Substitutions in a minibinder against a cyclic nucleotide-binding domain-containing protein

Our target is a cyclic nucleotide-binding domain-containing protein from the Bacteroidota/Chlorobiota group.

Here is its sequence: MKNLQFDYFLNDENNVEIEFTEVVHEHCATKIYKKGTLISTAGETFHNILFVKKGLLRQYYIDEKGKESILHFAPENWLISDRASSCFHQPSMYDIEALEDTTVMVITPEIIEKISEKNPEFATFNQNLLHRHIHTLQKRITMLQAFTAEQRYLDFIKTYPDILMRVPQSMVASYLGITPETLSRVRRELVTKHKNASS

And here is the starting minibinder: MSEELERALDEIRDATAEMIDEYFILQEEPDPPQSAEAEEELKALKKRIDEAEKRRGEMPPKRARLLEVEGRVVEELIEKLKAER

A model of the two together, with the target as the first chain:
């Protein structure tokens, strides 16, 4: 099963990560955010794409009761953006927060256009990344609508073994659309199954 | 990528997730954990990861990066168990 996470700088079938990273490095500024920094808050327009060099970001929605719902984690080599906010000049619905001291490369719309003008193949590459992002979002919708809690968790750990070590279990449960109690039960049941299957 | 390597990588992924879950379950138990068996399992898993790392050129770059992450997670778990002895 393919990874449900979106990653603009990774491609399963070739060394696109290396080439794209070099091009982005040549044109993009680096910023450092301390743990706990709100990089963007709901109600602001967020124009940039952030590529994580080191650290961890989350993107999340806060409802009227103050409950957080996590849309996306971005560990090393991941992107965070708000395309509706940037493309339609609309206030974002989401906060973006550094969960660790985080170093990002800031990719502006102007930089993307400039790179595309000088590298015609980059425009095609970028368009293919957007198609992969759409595919990933479709699979996430299917997961949230149709998968059991166990299936959601098993799919998550195949993709993000390190996130479980880096955030509270309650944040993982929020990302999966289940309660922390349900997540804890699923994890215990899986450990029991593996111990019973061991010879 | 060969089916043999793909199977080995799948087993590494599953085992890494299992060891993470076991570690967190052990932290929730009222009785102090019996960590020596878990530590030996983690060391064996680390060896399997190191063997697979020697074959980076035979796997997609995305999978190779994940393997590096898995290796770091397993080493961190070993260090946590040692610190708790």
């Amino acid at each position: 099963m393919k990874n449900l996470q979106f990653d603009y700088f990774l491609n399963d079938e070739n060394n696109v990560e290396i080439e794209f990273t070099e091009v982005v490095h040549e044109h993009c500024a680096t910023k450092i955010y301390k743990k706990g920094t709100l990089i963007s808050t709901a109600g602001e327009t967020f124009h940039n794409i952030l590529f994580v060099k080191k650290g961890l970001l989350r993107q999340y929605y806060i409802d009227e009761k103050g409950k957080e719902s996590i849309l996306h984690f971005a560990p090393e080599n991941w992107l965070i953006s708000d395309r509706a906010s940037s493309c339609f000049h609309q206030p974002s619905m989401y906060d973006i927060e550094a969960l660790e001291d985080t170093t990002v490369m800031v990719i502006t719309p102007e930089i993307i256009e400039k790179i595309s003008e000088k590298n015609p193949e980059f425009a095609t590459f970028n368009q293919n990344l957007l198609h992969r992002h759409i595919h990933t979002l479709q699979k996430r919708i299917t997961m949230l609508q149709a998968f059991t809690a166990e299936q959601r968790y098993l799919d998550f750990i195949k993709t993000y073994p390190d996130i479980l070590m880096r955030v509270p279990q309650s944040m993982v449960a929020s990302y999966l659309g289940i309660t922390p109690e349900t997540l804890s039960r699923v994890r215990r049941e899986l450990v029991t199954k593996h111990k019973n299957a061991s010879s | 990528m060969s089916e043999e390597l793909e199977r080995a990588l799948d087993e590494i992924r599953d085992a890494t997730a299992e060891m993470i879950d076991e570690y967190f379950i052990l932290q929730e138990e009222p009785d102090p954990p019996q960590s020596a068996e878990a530590e030996e399992e983690l060391k064996a898993l680390k060896k399997r990861i190191d063997e697979a790392e020697k074959r980076r050129g035979e796997m997609p770059p995305k999978r190779a990066r994940l393997l590096e992450v898995e290796g770091r997670v397993v080493e961190e778990l070993i260090e946590k168990l040692k610190a708790e002895r």

Every structure and every effect on binding that follows is a prediction model's presumably reasonable guess, and none has been measured.

We begin in the binder's first helix, with I to W at position 20. With this substitution in place, predicted binding is far weaker than for the starting design. I20 rests against the target's L164, whereas the tryptophan variant cannot be placed on the target with confidence. The large ring probably lacks room, and the starting design remains our incumbent, the best so far.

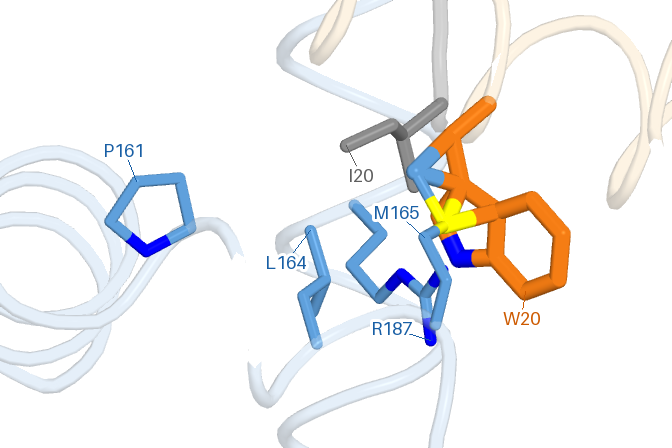
I to W at position 20, with the old side chain gray, the new one orange, and target residues P161, L164, M165 and R187 blue. Dashes in these pictures mark polar contacts in a single prediction; the description keeps to bonds found in a majority of the models.

Next, in the third helix, comes K to R at position 82. As far as predicted binding goes, this is neutral. Neither side chain keeps a steady contact with the target. The binder's R65 gains a salt bridge to the target's E17, to no evident benefit, and we keep the lysine.

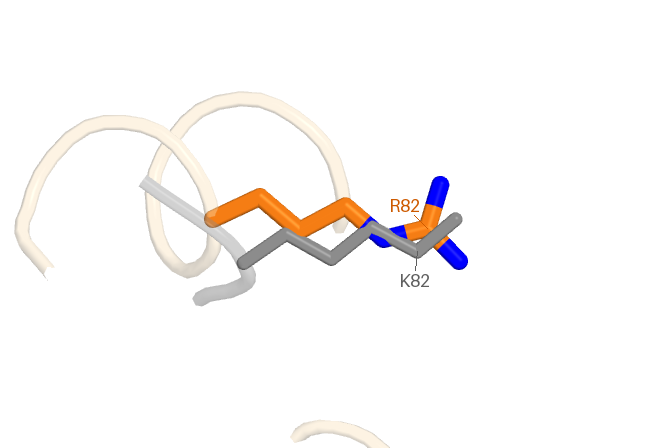
K to R at position 82, with no target residue near enough to draw.

For L to P at position 77, in the same helix, the model reports severely impaired binding. L77 lies against the target's M165, and with proline no reliable pose emerges. Proline may both disturb the helix and give up that hydrophobic contact. The incumbent stands.

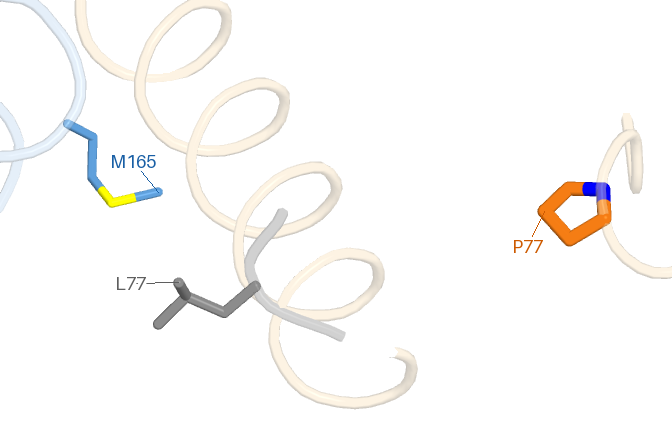
L to P at position 77, laid onto the earlier design's pose beside the target's M165.

The variant with E to F at position 22 has an estimated affinity close to the incumbent's. E22 touches the target's V191, while the phenylalanine finds no lasting partner. Elsewhere, the binder's D14 gains a salt bridge to the target's K158 and nearby packing grows, but its E28 loses the bridge to the target's R188. These changes may cancel, and E22 stays.

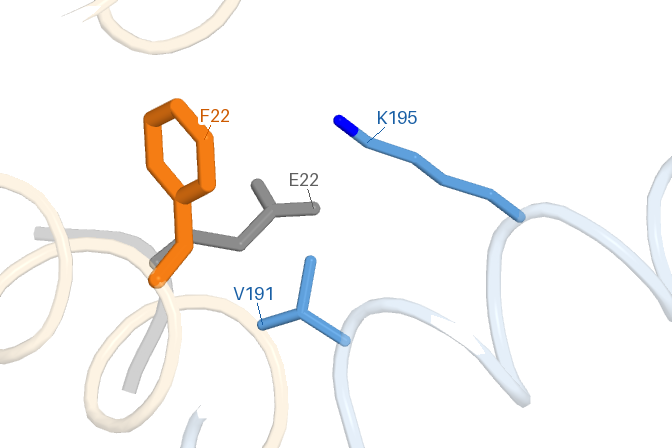
E to F at position 22, with the target's V191 and K195.

Under F to N at position 24, predicted affinity goes down. F24, on the first helix, sits against the target's L164 and R187, and with asparagine the binder's placement becomes uncertain. A small polar amide presumably cannot replace the ring's broad hydrophobic face, so we keep F24.

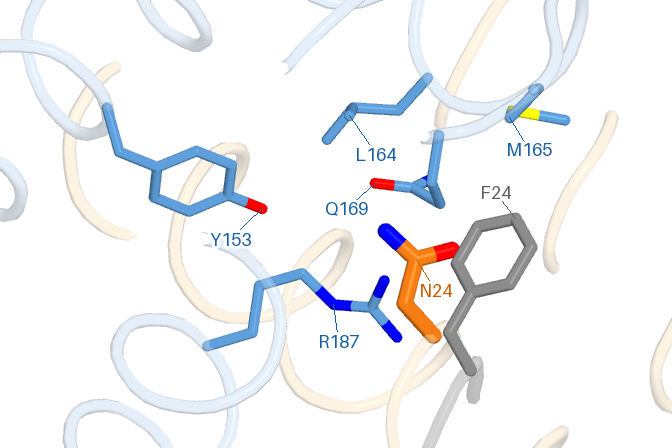
F to N at position 24, with target residues including L164, Q169 and R187.

With L to K at position 77 in place, modelled binding is far weaker than for the incumbent. We lose any dependable picture of the complex. Lysine has a long carbon chain, but its charged tip is probably a poor substitute for leucine beside the target's nonpolar M165.

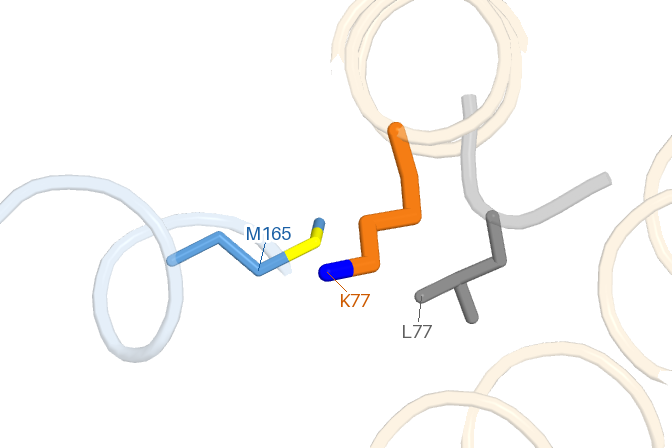
L to K at position 77, next to the target's M165.

Now take the opposite charge, L to E at position 77. As far as predicted binding goes, it is strongly detrimental. Again the model cannot settle on a pose. Since both charges fare badly, the likely problem is the loss of a hydrophobic partner for the target's M165. Neither variant is kept.

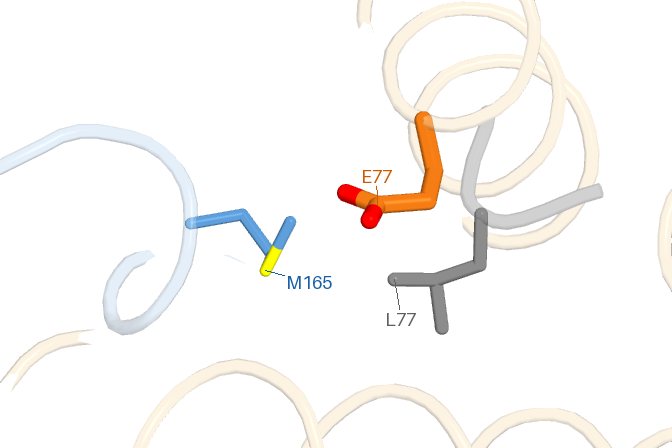
L to E at position 77, with the target's M165.

For F to H at position 24, the model reports impaired binding. There is no trustworthy pose from which to read new contacts. Histidine is still a ring, but smaller and more polar, which suggests that shape alone is not enough against the target's L164 and R187. F24 remains.

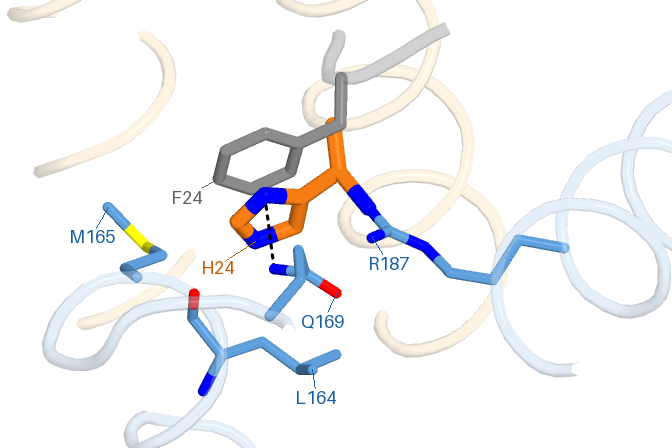
F to H at position 24, among the target's L164, M165, Q169 and R187.

The variant with F to D at position 24 has an estimated affinity below the incumbent's. You might expect aspartate to pair with the target's R187, but no convincing complex appears. As with asparagine and histidine, lost hydrophobic packing is the plausible cost, and the incumbent is unchanged.

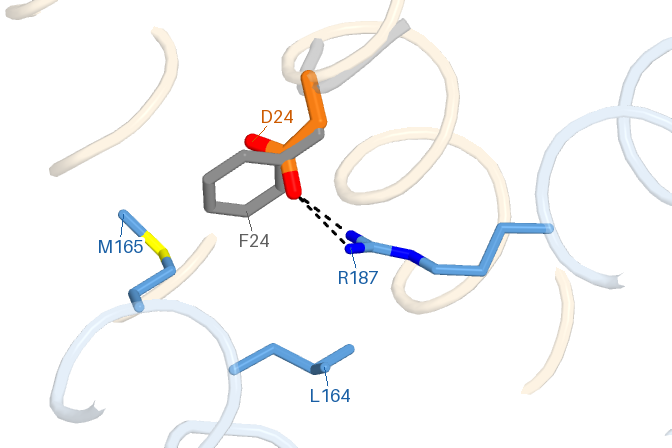
F to D at position 24, with the target's L164, M165 and R187.

Under L to F at position 77, computed affinity goes down, though less steeply than with proline or either charge. The pose is too uncertain to tell us whether the ring reaches the target's M165. Hydrophobic character may soften the loss, but leucine's size and shape seem to matter too, and we retain it.

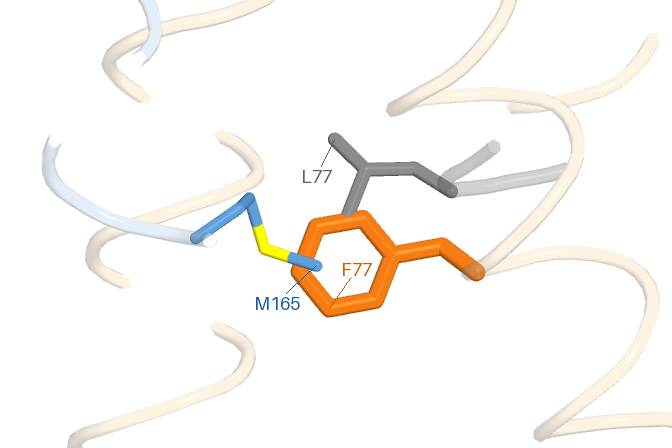
L to F at position 77, beside the target's M165.

With E to S at position 28 in place, predicted binding is about the same as for the incumbent. The salt bridge from E28 to the target's R188 becomes a hydrogen bond from serine. Meanwhile, the binder's E29 and D14 form salt bridges with the target's R188 and K158, respectively, which may compensate. We stay with E28.

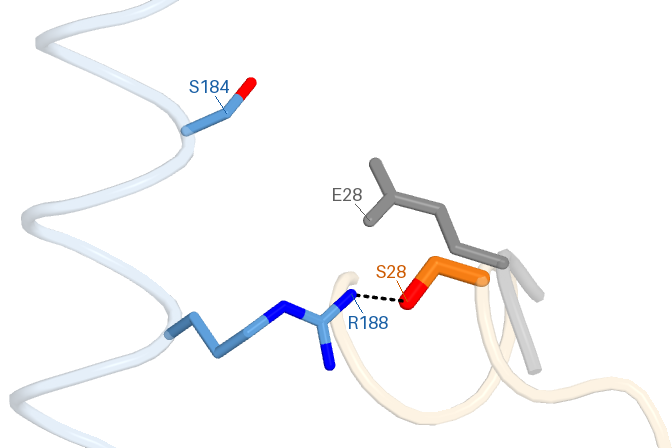
E to S at position 28, with the target's S184 and R188.

On the third helix, consider V to I at position 69. As far as predicted binding goes, this is beneficial, and the variant becomes the incumbent. Both side chains lie against the target's P161 and D162, so the contact partners don't explain the gain. The extra carbon may simply fill the space more snugly.

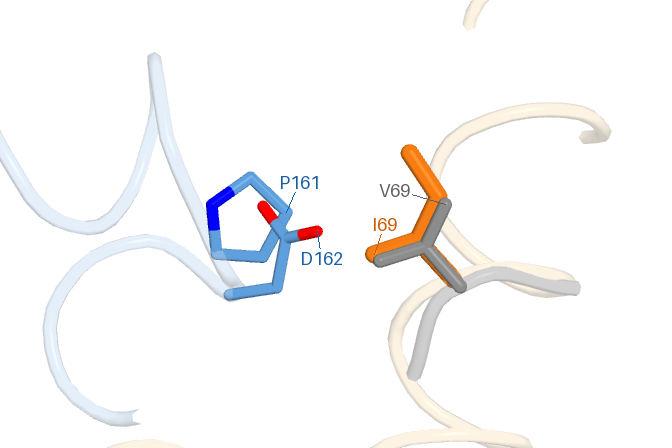
V to I at position 69, with the target's P161 and D162.

For I to V at position 25, added to that design, the model reports improved binding. Valine keeps isoleucine's contacts with the target's R188 and V191 and adds R187. The pose shifts: the binder's I20 now meets the target's I157 and P161, and its D14 forms a salt bridge with the target's K158. A shorter side chain perhaps lets the first helix seat better. Our new incumbent carries both I69 and V25.

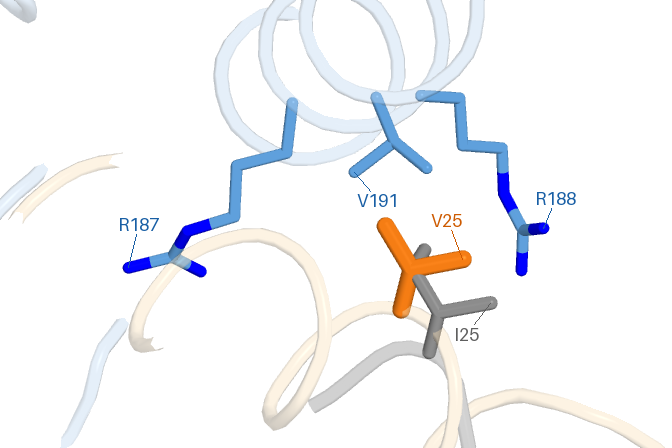
I to V at position 25, with the target's R187, R188 and V191.

The variant with V to A at position 73 has an estimated affinity lower than this incumbent's. V73, on the third helix, spans the target's P161, D162 and M165, while alanine reaches only P161. Here, trimming the side chain apparently removes useful packing, so we keep valine.

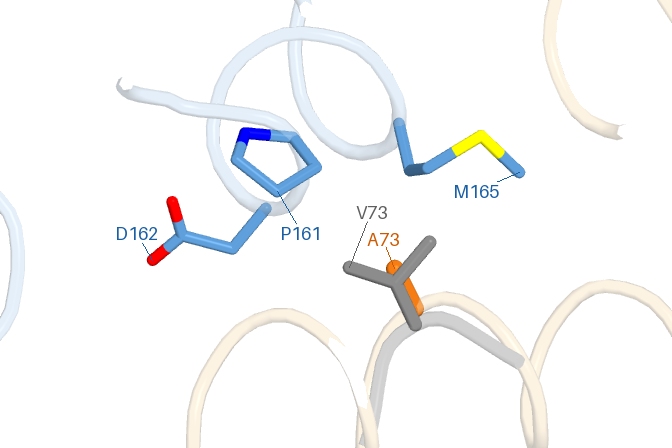
V to A at position 73, with the target's P161, D162 and M165.

Under R to F at position 13, predicted affinity falls sharply. R13, on the first helix, lies against the target's K158, so you might expect removing its like charge to help. Phenylalanine still touches that lysine, but the pose shifts and the binder's D14 loses its salt bridge to it. The binder's I20 and V73 also part from the target's P161 and M165, respectively. Those losses seem to outweigh any relief from repulsion, and R13 stays.

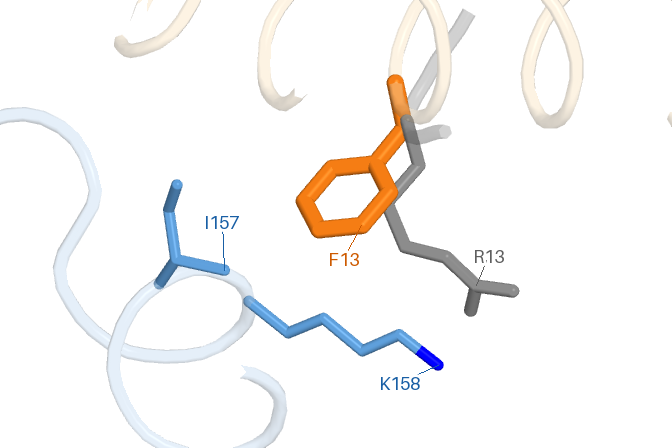
R to F at position 13, with the target's I157 and K158.

With D to T at position 21 in place, predicted binding is far stronger than for the incumbent. Like aspartate, threonine at this first-helix position hydrogen bonds to the target's Y153 and nestles against Y153 and R187, but it also reaches the target's L190. Farther off, the binder's K62 gains contact with the target's Y8. Threonine plausibly suits this partly nonpolar spot because it offers a hydroxyl and a methyl group with no charge to bury. We keep it.

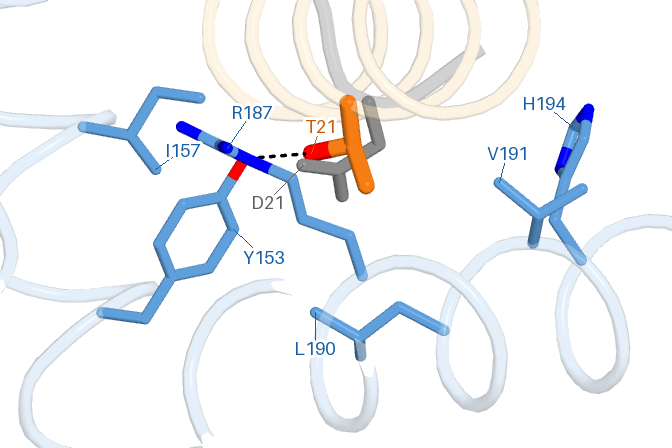
D to T at position 21, with target residues including Y153, R187 and L190.

That gives us the best design overall, predicted to bind far better than the start. It combines V to I at position 69, I to V at position 25, and D to T at position 21.

Here is its sequence: MSEELERALDEIRDATAEMITEYFVLQEEPDPPQSAEAEEELKALKKRIDEAEKRRGEMPPKRARLLEIEGRVVEELIEKLKAER

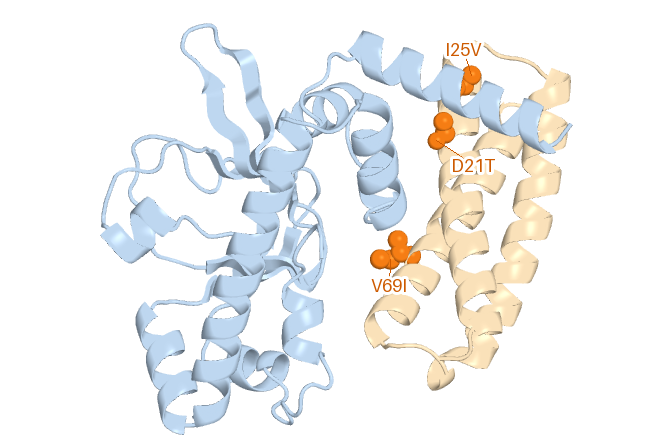
The whole final complex, with the target pale blue, the binder pale orange, and side chains that differ from the start as orange spheres.

So what does this target want from a binder? The predictions favor closely fitted, largely hydrophobic side chains on the first and third helices. On the first, they favor threonine at 21 against the target's Y153 and L190, phenylalanine at 24 against its L164 and R187, and a compact valine at 25 against its R187, R188 and V191. On the third, they favor isoleucine at 69, valine at 73 and leucine at 77, together covering the target's P161, D162 and M165.

They also favor keeping isoleucine at binder position 20 and arginine at 13 over the aromatic replacements tried, even though that arginine sits near a like charge. They count against polar residues at 24, alanine at 73, and proline, charge or phenylalanine at 77. Binder positions 22, 28 and 82 look more forgiving, although we have seen only one substitution at each.